# Editing a minibinder against a switchgrass protein

The target is the bifunctional inhibitor/plant lipid transfer protein/seed storage helical domain-containing protein from Panicum virgatum.

Target sequence: MATIKLILQLLVYTSVFTISTVHQVCGDKAKGYVVKRCFNFIKNGGAYRSPDHYCLMACTTSNMISICCGMTAKDQKKISMAKFVCLAQECGQPVPPGTKCASYTVPTPFSCTISITKGAQP

Starting binder sequence: HDDEEDKKFAKELIEKKIAKVEEKLEIVRLKKRILKELYFELQEKIAKNGGKESDEMKELEKTMKKLAKILQFQEMQLMMELQTLRQWLAQV

In silico complex, binder last:
């Protein structure tokens, strides 16, 4: 009984309580690629909107948290960090509130505003 | 970078992500096998107890059933993600 309970507790812990990867390496080779493909969705100005197919491919396959951590002050003149965090969330890489992403800290509470693109009608 | 270098880089990123998703899928499948063995061990102990389930045995069985549903859902989500990644790889 004790062995069954212990192994089951370990299975529950590792399956239910997702441990966010905390081995943060700032900077990533994909930064230029993601910024290039996703610029129109993360640039300063206007409301955030959902990425197109090519941006989605780039951000889903890249380590968005490492890219965020590697953003410079120069990058932030062109790129909204709040939009970048929203993009990361939409690409399956949510950045927890309070996480420091270079000089940007994700607010508590954090919310994204999403505008539906009018050109996406059936 | 030109379009050919971007395509090569995109292929590399997608392939690395596929490998990571495949690894996660194998881990979920391993957990499902371990859980199945724990369930059979619990049923053997119930049988040795004359078919009487203690409160502890009932709680363990309830947890095992809940975990089985969670693992099945996780496997399905990983398989769907893998299908999407394979489709993207074919487009690049």
């Amino acid at each position: 009984m004790a062995t069954i309970k212990l192994i089951l507790q370990l299975l529950v812990y590792t399956s239910v309580f997702t441990i966010s990867t905390v081995h943060q390496v700032c900077g990533d080779k994909a930064k230029g690629y993601v910024v290039k493909r996703c610029f129109n969705f993360i640039k300063n100005g206007g409301a955030y909107r959902s990425p197109d197919h090519y941006c989605l491919m780039a951000c889903t396959t890249s380590n968005m948290i490492s890219i965020c951590c590697g953003m410079t002050a120069k990058d932030q003149k062109k790129i909204s960090m709040a939009k970048f965090v929203c993009l990361a969330q939409e690409c399956g890489q949510p950045v927890p509130p309070g996480t420091k992403c270079a000089s940007y800290t994700v607010p508590t509470p954090f919310s994204c505003t999403i505008s539906i693109t009018k050109g996406a009608q059936p | 970078h030109d379009d050919e270098e971007d395509k090569k880089f995109a292929k590399e990123l997608i392939e690395k992500k596929i490998a990571k998703v495949e690894e996660k899928l194998e881990i979920v499948r391993l957990k499902k096998r371990i859980l199945k063995e724990l369930y059979f061990e619990l049923q053997e102990k119930i049988a040795k107890n004359g078919g009487k389930e203690s409160d502890e045995m009932k709680e363990l069985e309830k947890t095992m059933k809940k975990l089985a549903k969670i693992l099945q859902f996780q496997e399905m989500q990983l398989m769907m993600e893998l299908q999407t990644l394979r489709q993207w790889l074919a487009q690049v």

Every structure and binding effect described here is a computational prediction, not a measurement.

## 1. Leucine 85 to isoleucine, valine 92 to alanine

Near the binder's C-terminus, Leu85 grazes target Thr61 and Val92 grazes target Met57. If the binder takes on these edits, its engagement with the target will likely be impaired.

Neither replacement keeps a steady contact. Binder Trp88 trades target Leu56 for Thr61, and binder Gln91 loses its hydrogen bond to target His53, so the original residues may help position their neighbours. The starting design remains the incumbent, the best so far.

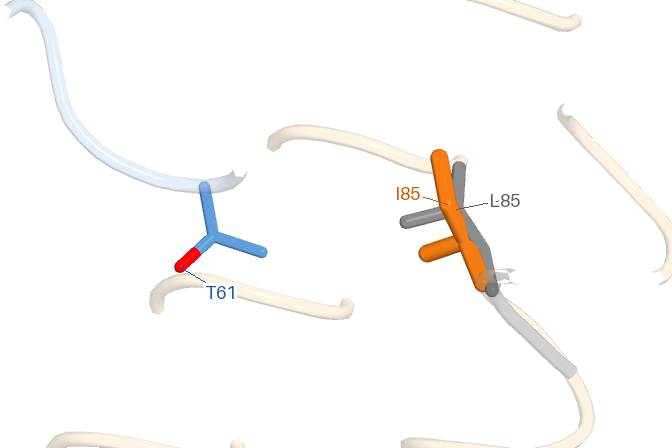
Leucine 85 to isoleucine beside target Thr61, with the old side chain gray, the new one orange and the target residue blue. Throughout, dashed lines are the polar contacts of just the one model drawn; the discussion ignores those that don't recur across predictions.

## 2. Histidine 1 to aspartate, glutamate 41 to lysine

Binder His1 has no stable partner, while Glu41, in the first helix, rests against target Ile4. These edits are expected to leave the complex about as strong as before.

Asp1 stays free and Lys41 still meets Ile4. That contact probably relies on the side chain's carbon stem rather than its charge. The incumbent stays.

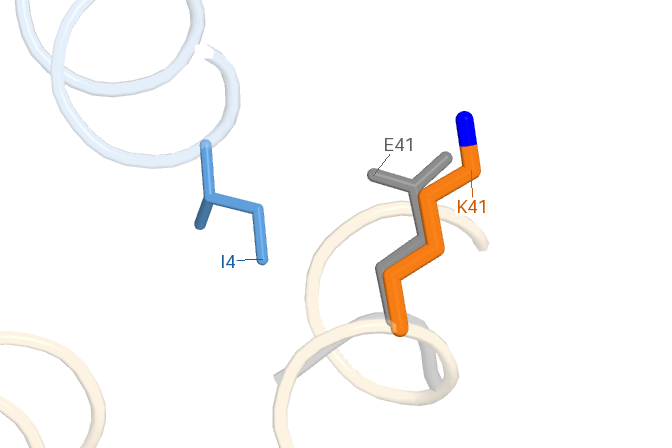
Glutamate 41 to lysine beside target Ile4.

## 3. Arginine 86 to lysine, glutamine 91 to glutamate

In the binder's second helix, Arg86 makes no lasting contact and Gln91 hydrogen bonds to target His53. In this variant, predicted recognition of the target improves, making it the new incumbent.

Lys86 is also unengaged, and Glu91 keeps the hydrogen bond. A carboxylate may be a better partner for histidine, but the contacts are unchanged and neither edit can be credited alone.

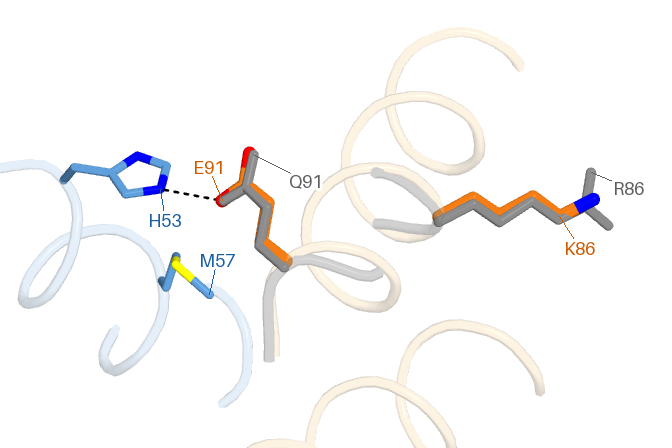
Glutamine 91 to glutamate and arginine 86 to lysine, with target His53 and Met57.

## 4. Tryptophan 88 to methionine

Binder Trp88 lies across a helical patch formed by target Leu56, Met57, Thr60 and Thr61. The sequence containing methionine here is predicted to bind far more loosely.

No reliable bound arrangement emerges, so the new contacts are unknown. A slim, flexible chain probably cannot cover the surface that the broad indole ring does. Trp88 is retained.

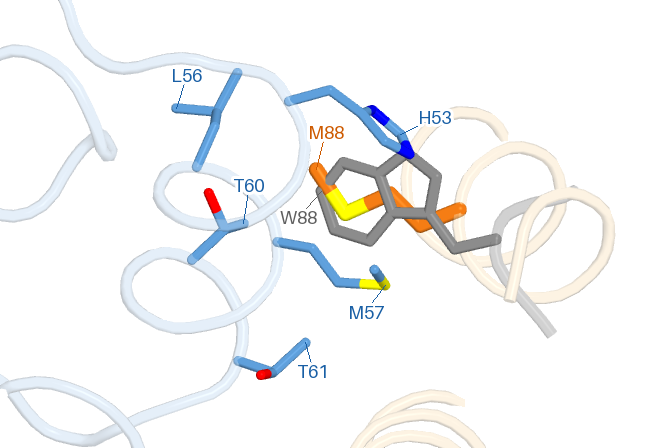
Tryptophan 88 to methionine, with target His53, Leu56, Met57, Thr60 and Thr61.

## 5. Glutamate 41 to histidine, lysine 45 to asparagine

Binder Glu41 touches target Ile4, and Lys45, a helical turn along, touches both Met1 and Ile4. Following these edits, predicted affinity is roughly maintained.

His41 still meets Ile4, while the shorter Asn45 reaches only Met1. The contact between position 45 and Ile4 appears dispensable. Neither edit is kept.

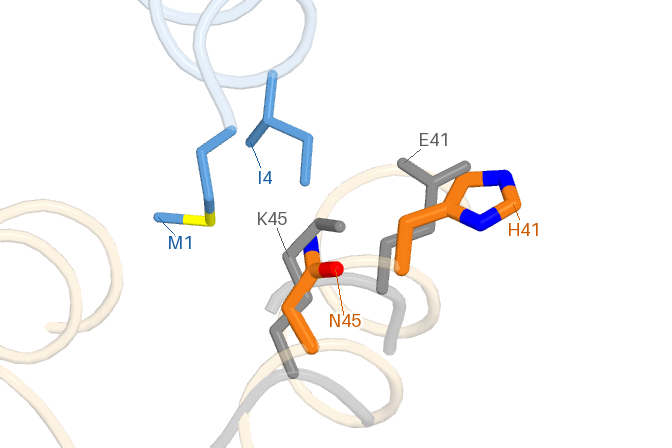
Lysine 45 to asparagine and glutamate 41 to histidine, with target Met1 and Ile4.

## 6. Lysine 66 to alanine

Lys66 sits in the binder's second helix without a steady target partner. With alanine installed, the binder is expected to be about equivalent to the incumbent.

Ala66 is equally uninvolved, which probably explains the tolerance. Binder Ile14 picks up a contact with target Met57 to no evident benefit, and the incumbent stands.

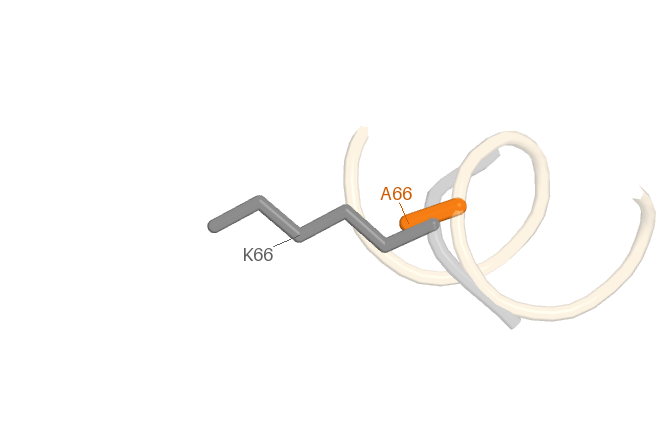
Lysine 66 to alanine, with no target residue close enough to draw.

## 7. Glutamate 56 to isoleucine, methionine 57 to tyrosine

Binder Glu56 and Met57, early in the second helix, both lean on target Met1. If the binder adopts this pair, its engagement will likely be severely impaired.

Neither new residue holds a contact, and the binder shifts on the target. Its Ala10 leaves target Tyr33, while its Lys31 loses both target Leu11 and a hydrogen bond to the Thr14 backbone. The branched isoleucine or bulky tyrosine may fit poorly around Met1. Both edits are dropped.

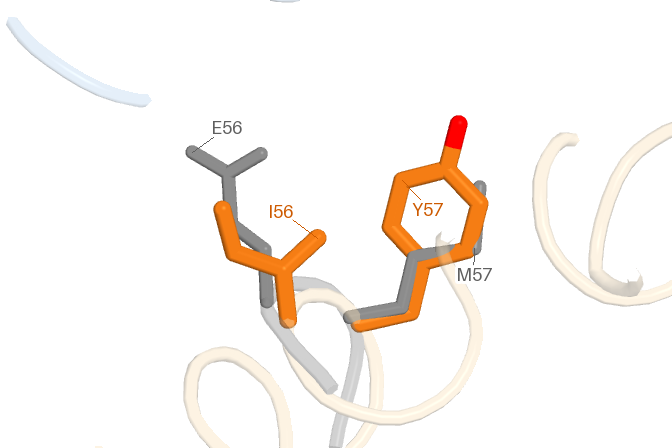
Glutamate 56 to isoleucine and methionine 57 to tyrosine, with the old binder overlaid on the new pose and no target residue near enough to draw.

## 8. Lysine 45 to threonine, glutamate 56 to asparagine

Binder Lys45 contacts target Met1 and Ile4, and Glu56 also meets Met1. These edits are expected to leave the strength of the complex essentially unchanged.

Thr45 keeps Met1, while Asn56 only brushes target Met1 and Lys5. Close packing at position 56 thus seems optional, so losing it is unlikely to explain variant 7 by itself. The incumbent carries on.

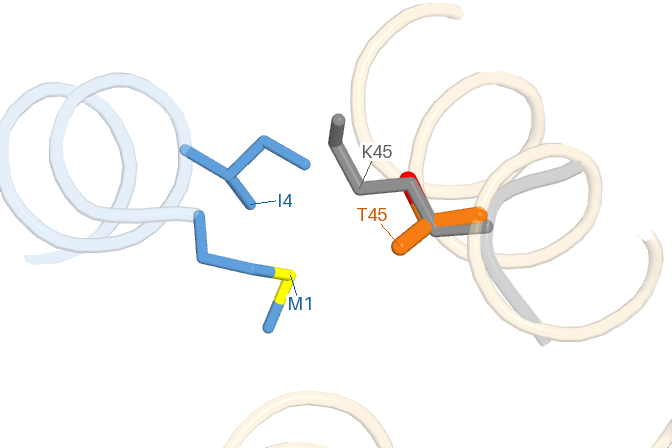
Lysine 45 to threonine, with target Met1 and Ile4.

## 9. Leucine 35 to aspartate, leucine 38 to alanine

In the binder's first helix, Leu35 presses against target Leu11, and Leu38 nestles among Ile4, Ile7 and Leu8. In this variant, predicted recognition is far poorer than in the incumbent.

Asp35 merely skims Leu8 and Leu11, Ala38 hardly reaches Ile4, and binder Lys16 ends up near the like-charged target Lys29. Removing nonpolar bulk and placing a charge beside a greasy helix could both be costly. The leucines stay.

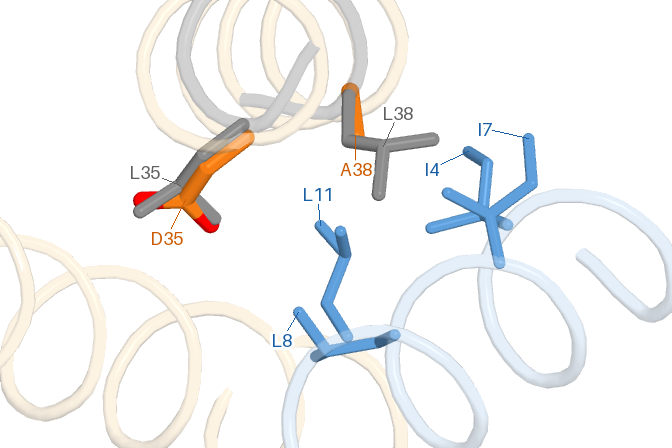
Leucine 38 to alanine and leucine 35 to aspartate, with target Ile4, Ile7, Leu8 and Leu11.

## 10. Phenylalanine 9 to valine, glutamine 74 to methionine

Binder Phe9 covers target Lys29, Ala30 and Tyr33, while Gln74 hydrogen bonds to the backbone of target Ser15. The edited sequence is predicted to bind about as tightly as the incumbent, which stays.

Val9 reaches only Tyr33, Met74 just grazes Ser15, and binder Ala10 loses Tyr33. The contacts do not explain why these losses cost so little.

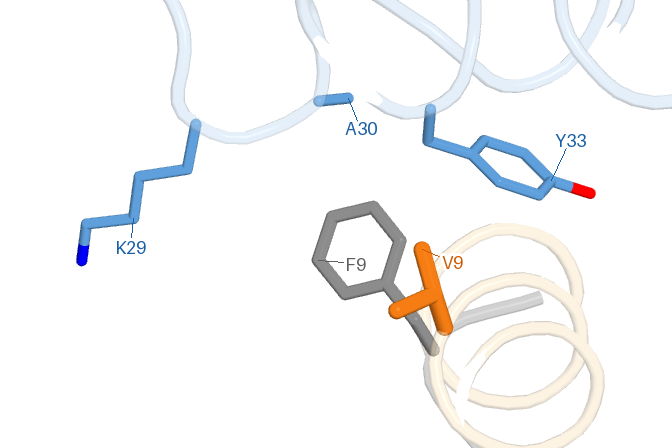
Phenylalanine 9 to valine, with target Lys29, Ala30 and Tyr33.

## 11. Leucine 38 to glutamate, glutamate 56 to aspartate

Binder Leu38 sits among target Ile4, Ile7 and Leu8, and Glu56 touches target Met1. After these edits, computed affinity decreases sharply, and neither is kept.

The binder shifts, leaving Glu38 in faint contact with target Lys5 and Gln9, and Asp56 without a partner. Binder Lys31 loses target Leu11 and Thr14, binder Glu41 loses Ile4, and binder Lys16 again approaches target Lys29. Together with variant 9, this suggests that position 38 needs nonpolar bulk, although neither variant isolates it.

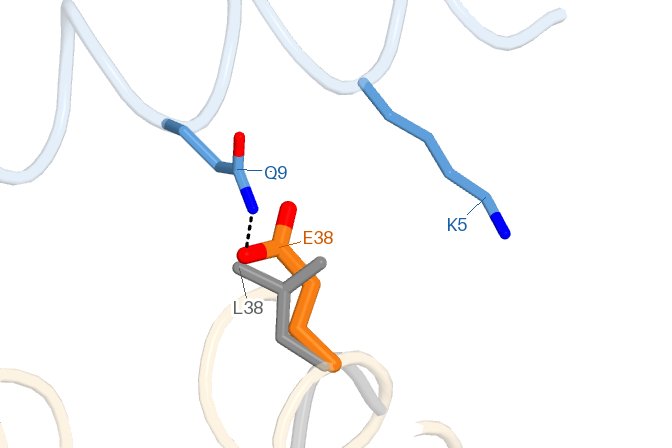
Leucine 38 to glutamate near target Lys5 and Gln9, with the old binder overlaid on the new pose.

## 12. Aspartate 2 to methionine

Asp2, in the binder's N-terminal loop, makes no steady target contact. With methionine installed, the design is predicted to be a superior binder, and it becomes the incumbent.

Met2 settles against target Arg37 and Tyr54, and binder Asp6 gains a salt bridge to Arg37. Methionine's long, nonpolar chain suits both an aromatic ring and arginine's carbon stem, so it probably helps by extending the interface.

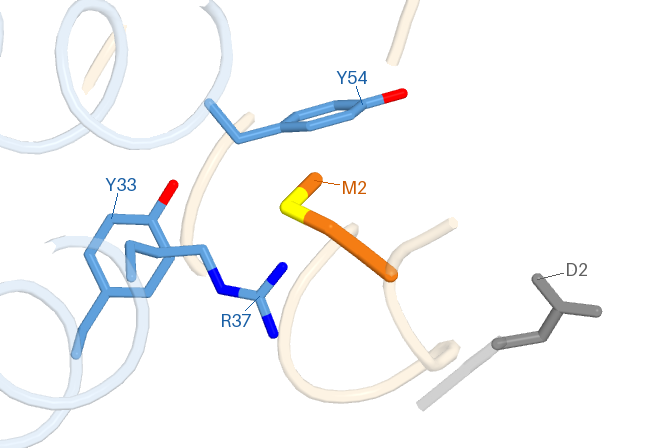
Aspartate 2 to methionine near target Tyr33, Arg37 and Tyr54, with the old binder overlaid on the new pose.

## 13. Lysine 45 to glutamate, lysine 66 to alanine

Binder Lys45 lies against target Met1 and Ile4, whereas Lys66 is free. If the binder takes on both edits, its engagement will likely be preserved.

Glu45 keeps only Met1, and binder Ile14 and Val92 gain contacts with target Met57. Charge at position 45 seems unimportant, as befits its nonpolar partners. The incumbent is unchanged.

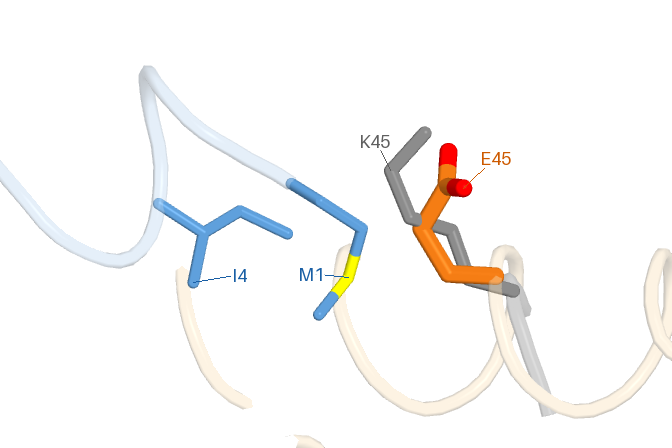
Lysine 45 to glutamate, with target Met1 and Ile4.

## 14. Lysine 45 to glutamate, methionine 64 to alanine

The same edit beside target Met1 and Ile4 now accompanies one at binder Met64, which touches target Leu8. The pair is expected to leave the complex about as stable as before, and is not carried forward.

Glu45 again holds Met1, and Ala64 still reaches Leu8. Binder Leu60 also meets Leu8, and binder Glu56 forms a salt bridge with target Lys5, perhaps compensating for the smaller side chain.

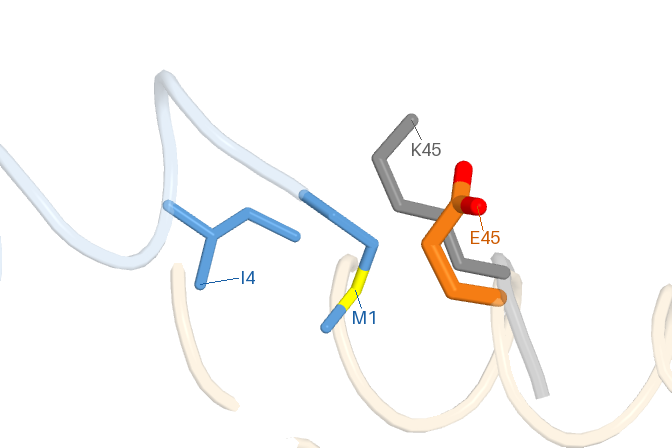
Lysine 45 to glutamate beside target Met1 and Ile4.

## 15. Glutamine 77 to lysine

Gln77, in the binder's second helix, has no regular target partner. In this variant, modelled recognition roughly equals that of the incumbent.

Lys77 finds no partner either, so its charge presumably has little to act on. Gln77 stays.

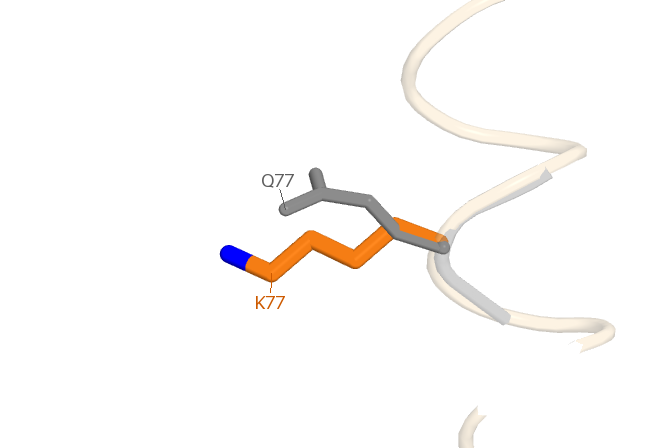
Glutamine 77 to lysine, with no target residue close enough to draw.

## 16. Leucine 13 to isoleucine, leucine 60 to aspartate

Binder Leu13 rests on target Tyr33, and Leu60 on target Lys5. The sequence containing these edits is predicted to bind more loosely, and is set aside.

Ile13 touches target Tyr33 and Thr61, while Asp60 forms a salt bridge with Lys5 and meets target Leu8. However, binder Leu42, Lys45 and Glu56 all lose target Met1. That lost packing may outweigh the new salt bridge, though either edit could be responsible.

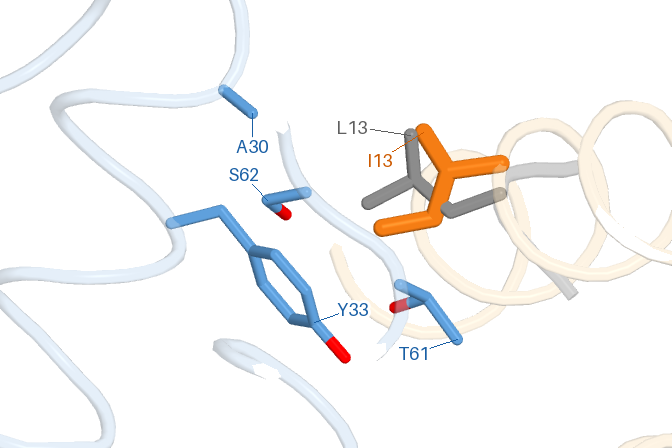
Leucine 13 to isoleucine, with target Ala30, Tyr33, Thr61 and Ser62.

## 17. Glutamate 41 to alanine

Binder Glu41 lies against target Ile4. Following this edit, predicted affinity holds about level, so the incumbent remains.

Even alanine keeps the contact, as lysine and histidine do. The atoms nearest the backbone probably supply all that is needed here.

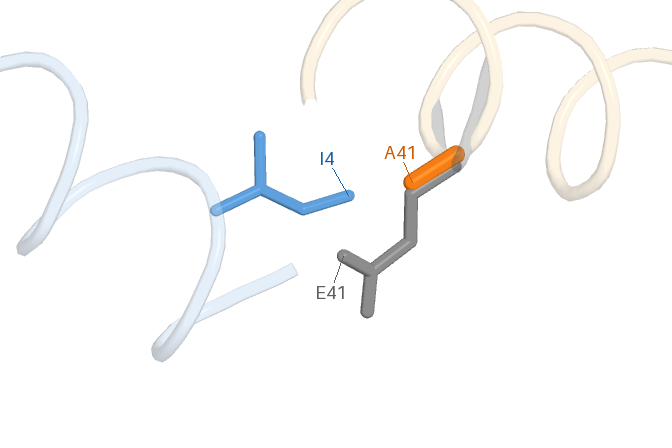
Glutamate 41 to alanine beside target Ile4.

## 18. Phenylalanine 9 to methionine, methionine 64 to alanine

Binder Phe9 spans target Lys29, Ala30 and Tyr33, and Met64 contacts target Leu8. With both edits installed, the binder is expected to outperform the incumbent, and both are kept.

Met9 and Ala64 retain the same partners. Binder Asp6 gains packing against Tyr33, Glu12 a salt bridge to Lys29, and Leu13 a contact with target Thr61. These gains cluster around position 9, hinting that flexible methionine lets the helix settle better, though that edit is never tested alone.

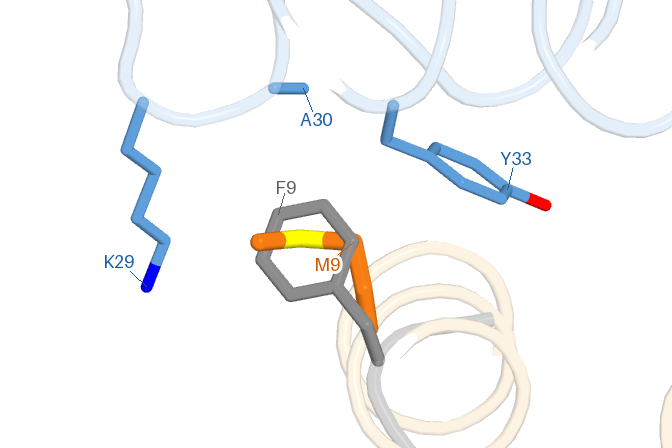
Phenylalanine 9 to methionine, with target Lys29, Ala30 and Tyr33.

## What this target wants from a binder

Variant 18 is the best design overall, with a confidently modelled interface and far better predicted binding than the start. It carries aspartate 2 to methionine, phenylalanine 9 to methionine, methionine 64 to alanine, arginine 86 to lysine and glutamine 91 to glutamate.

Final binder sequence: HMDEEDKKMAKELIEKKIAKVEEKLEIVRLKKRILKELYFELQEKIAKNGGKESDEMKELEKTAKKLAKILQFQEMQLMMELQTLKQWLAEV

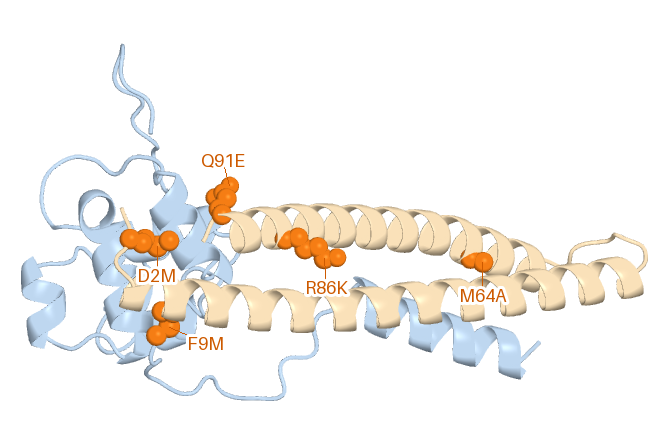
The final complex, with the target pale blue, the binder pale orange and side chains that differ from the start as orange spheres.

The predictions favor nonpolar cover for the target's N-terminal stretch. Binder Leu35 and Leu38 together meet target Ile4, Ile7, Leu8 and Leu11, while binder Leu42 and Met57 flank target Met1. Binder Lys31 adds hydrogen bonds to target Thr14 and Ser15 at the edge of this patch.

On the target helix running from His53 to Thr61, they favor a broad aromatic ring at binder position 88, with Glu91 hydrogen bonding to His53. Around target Lys29, Tyr33, Arg37 and Tyr54, the preferred design has methionines at positions 2 and 9. Its acidic Asp3, Asp6 and Glu12 pair with the target's basic Lys36, Arg37 and Lys29 between them.

Binder positions 41 and 45 accept varied side chains, 64 can be small, and the edits at 66 and 77 make little difference. The predictions argue against giving up Trp88, and against the paired edits that put acids at 35, 38 or 60, crowd positions 56 and 57, or alter Leu85 and Val92. Above all, they favor keeping the hydrophobic contacts intact while adding packing and complementary charge at the rim.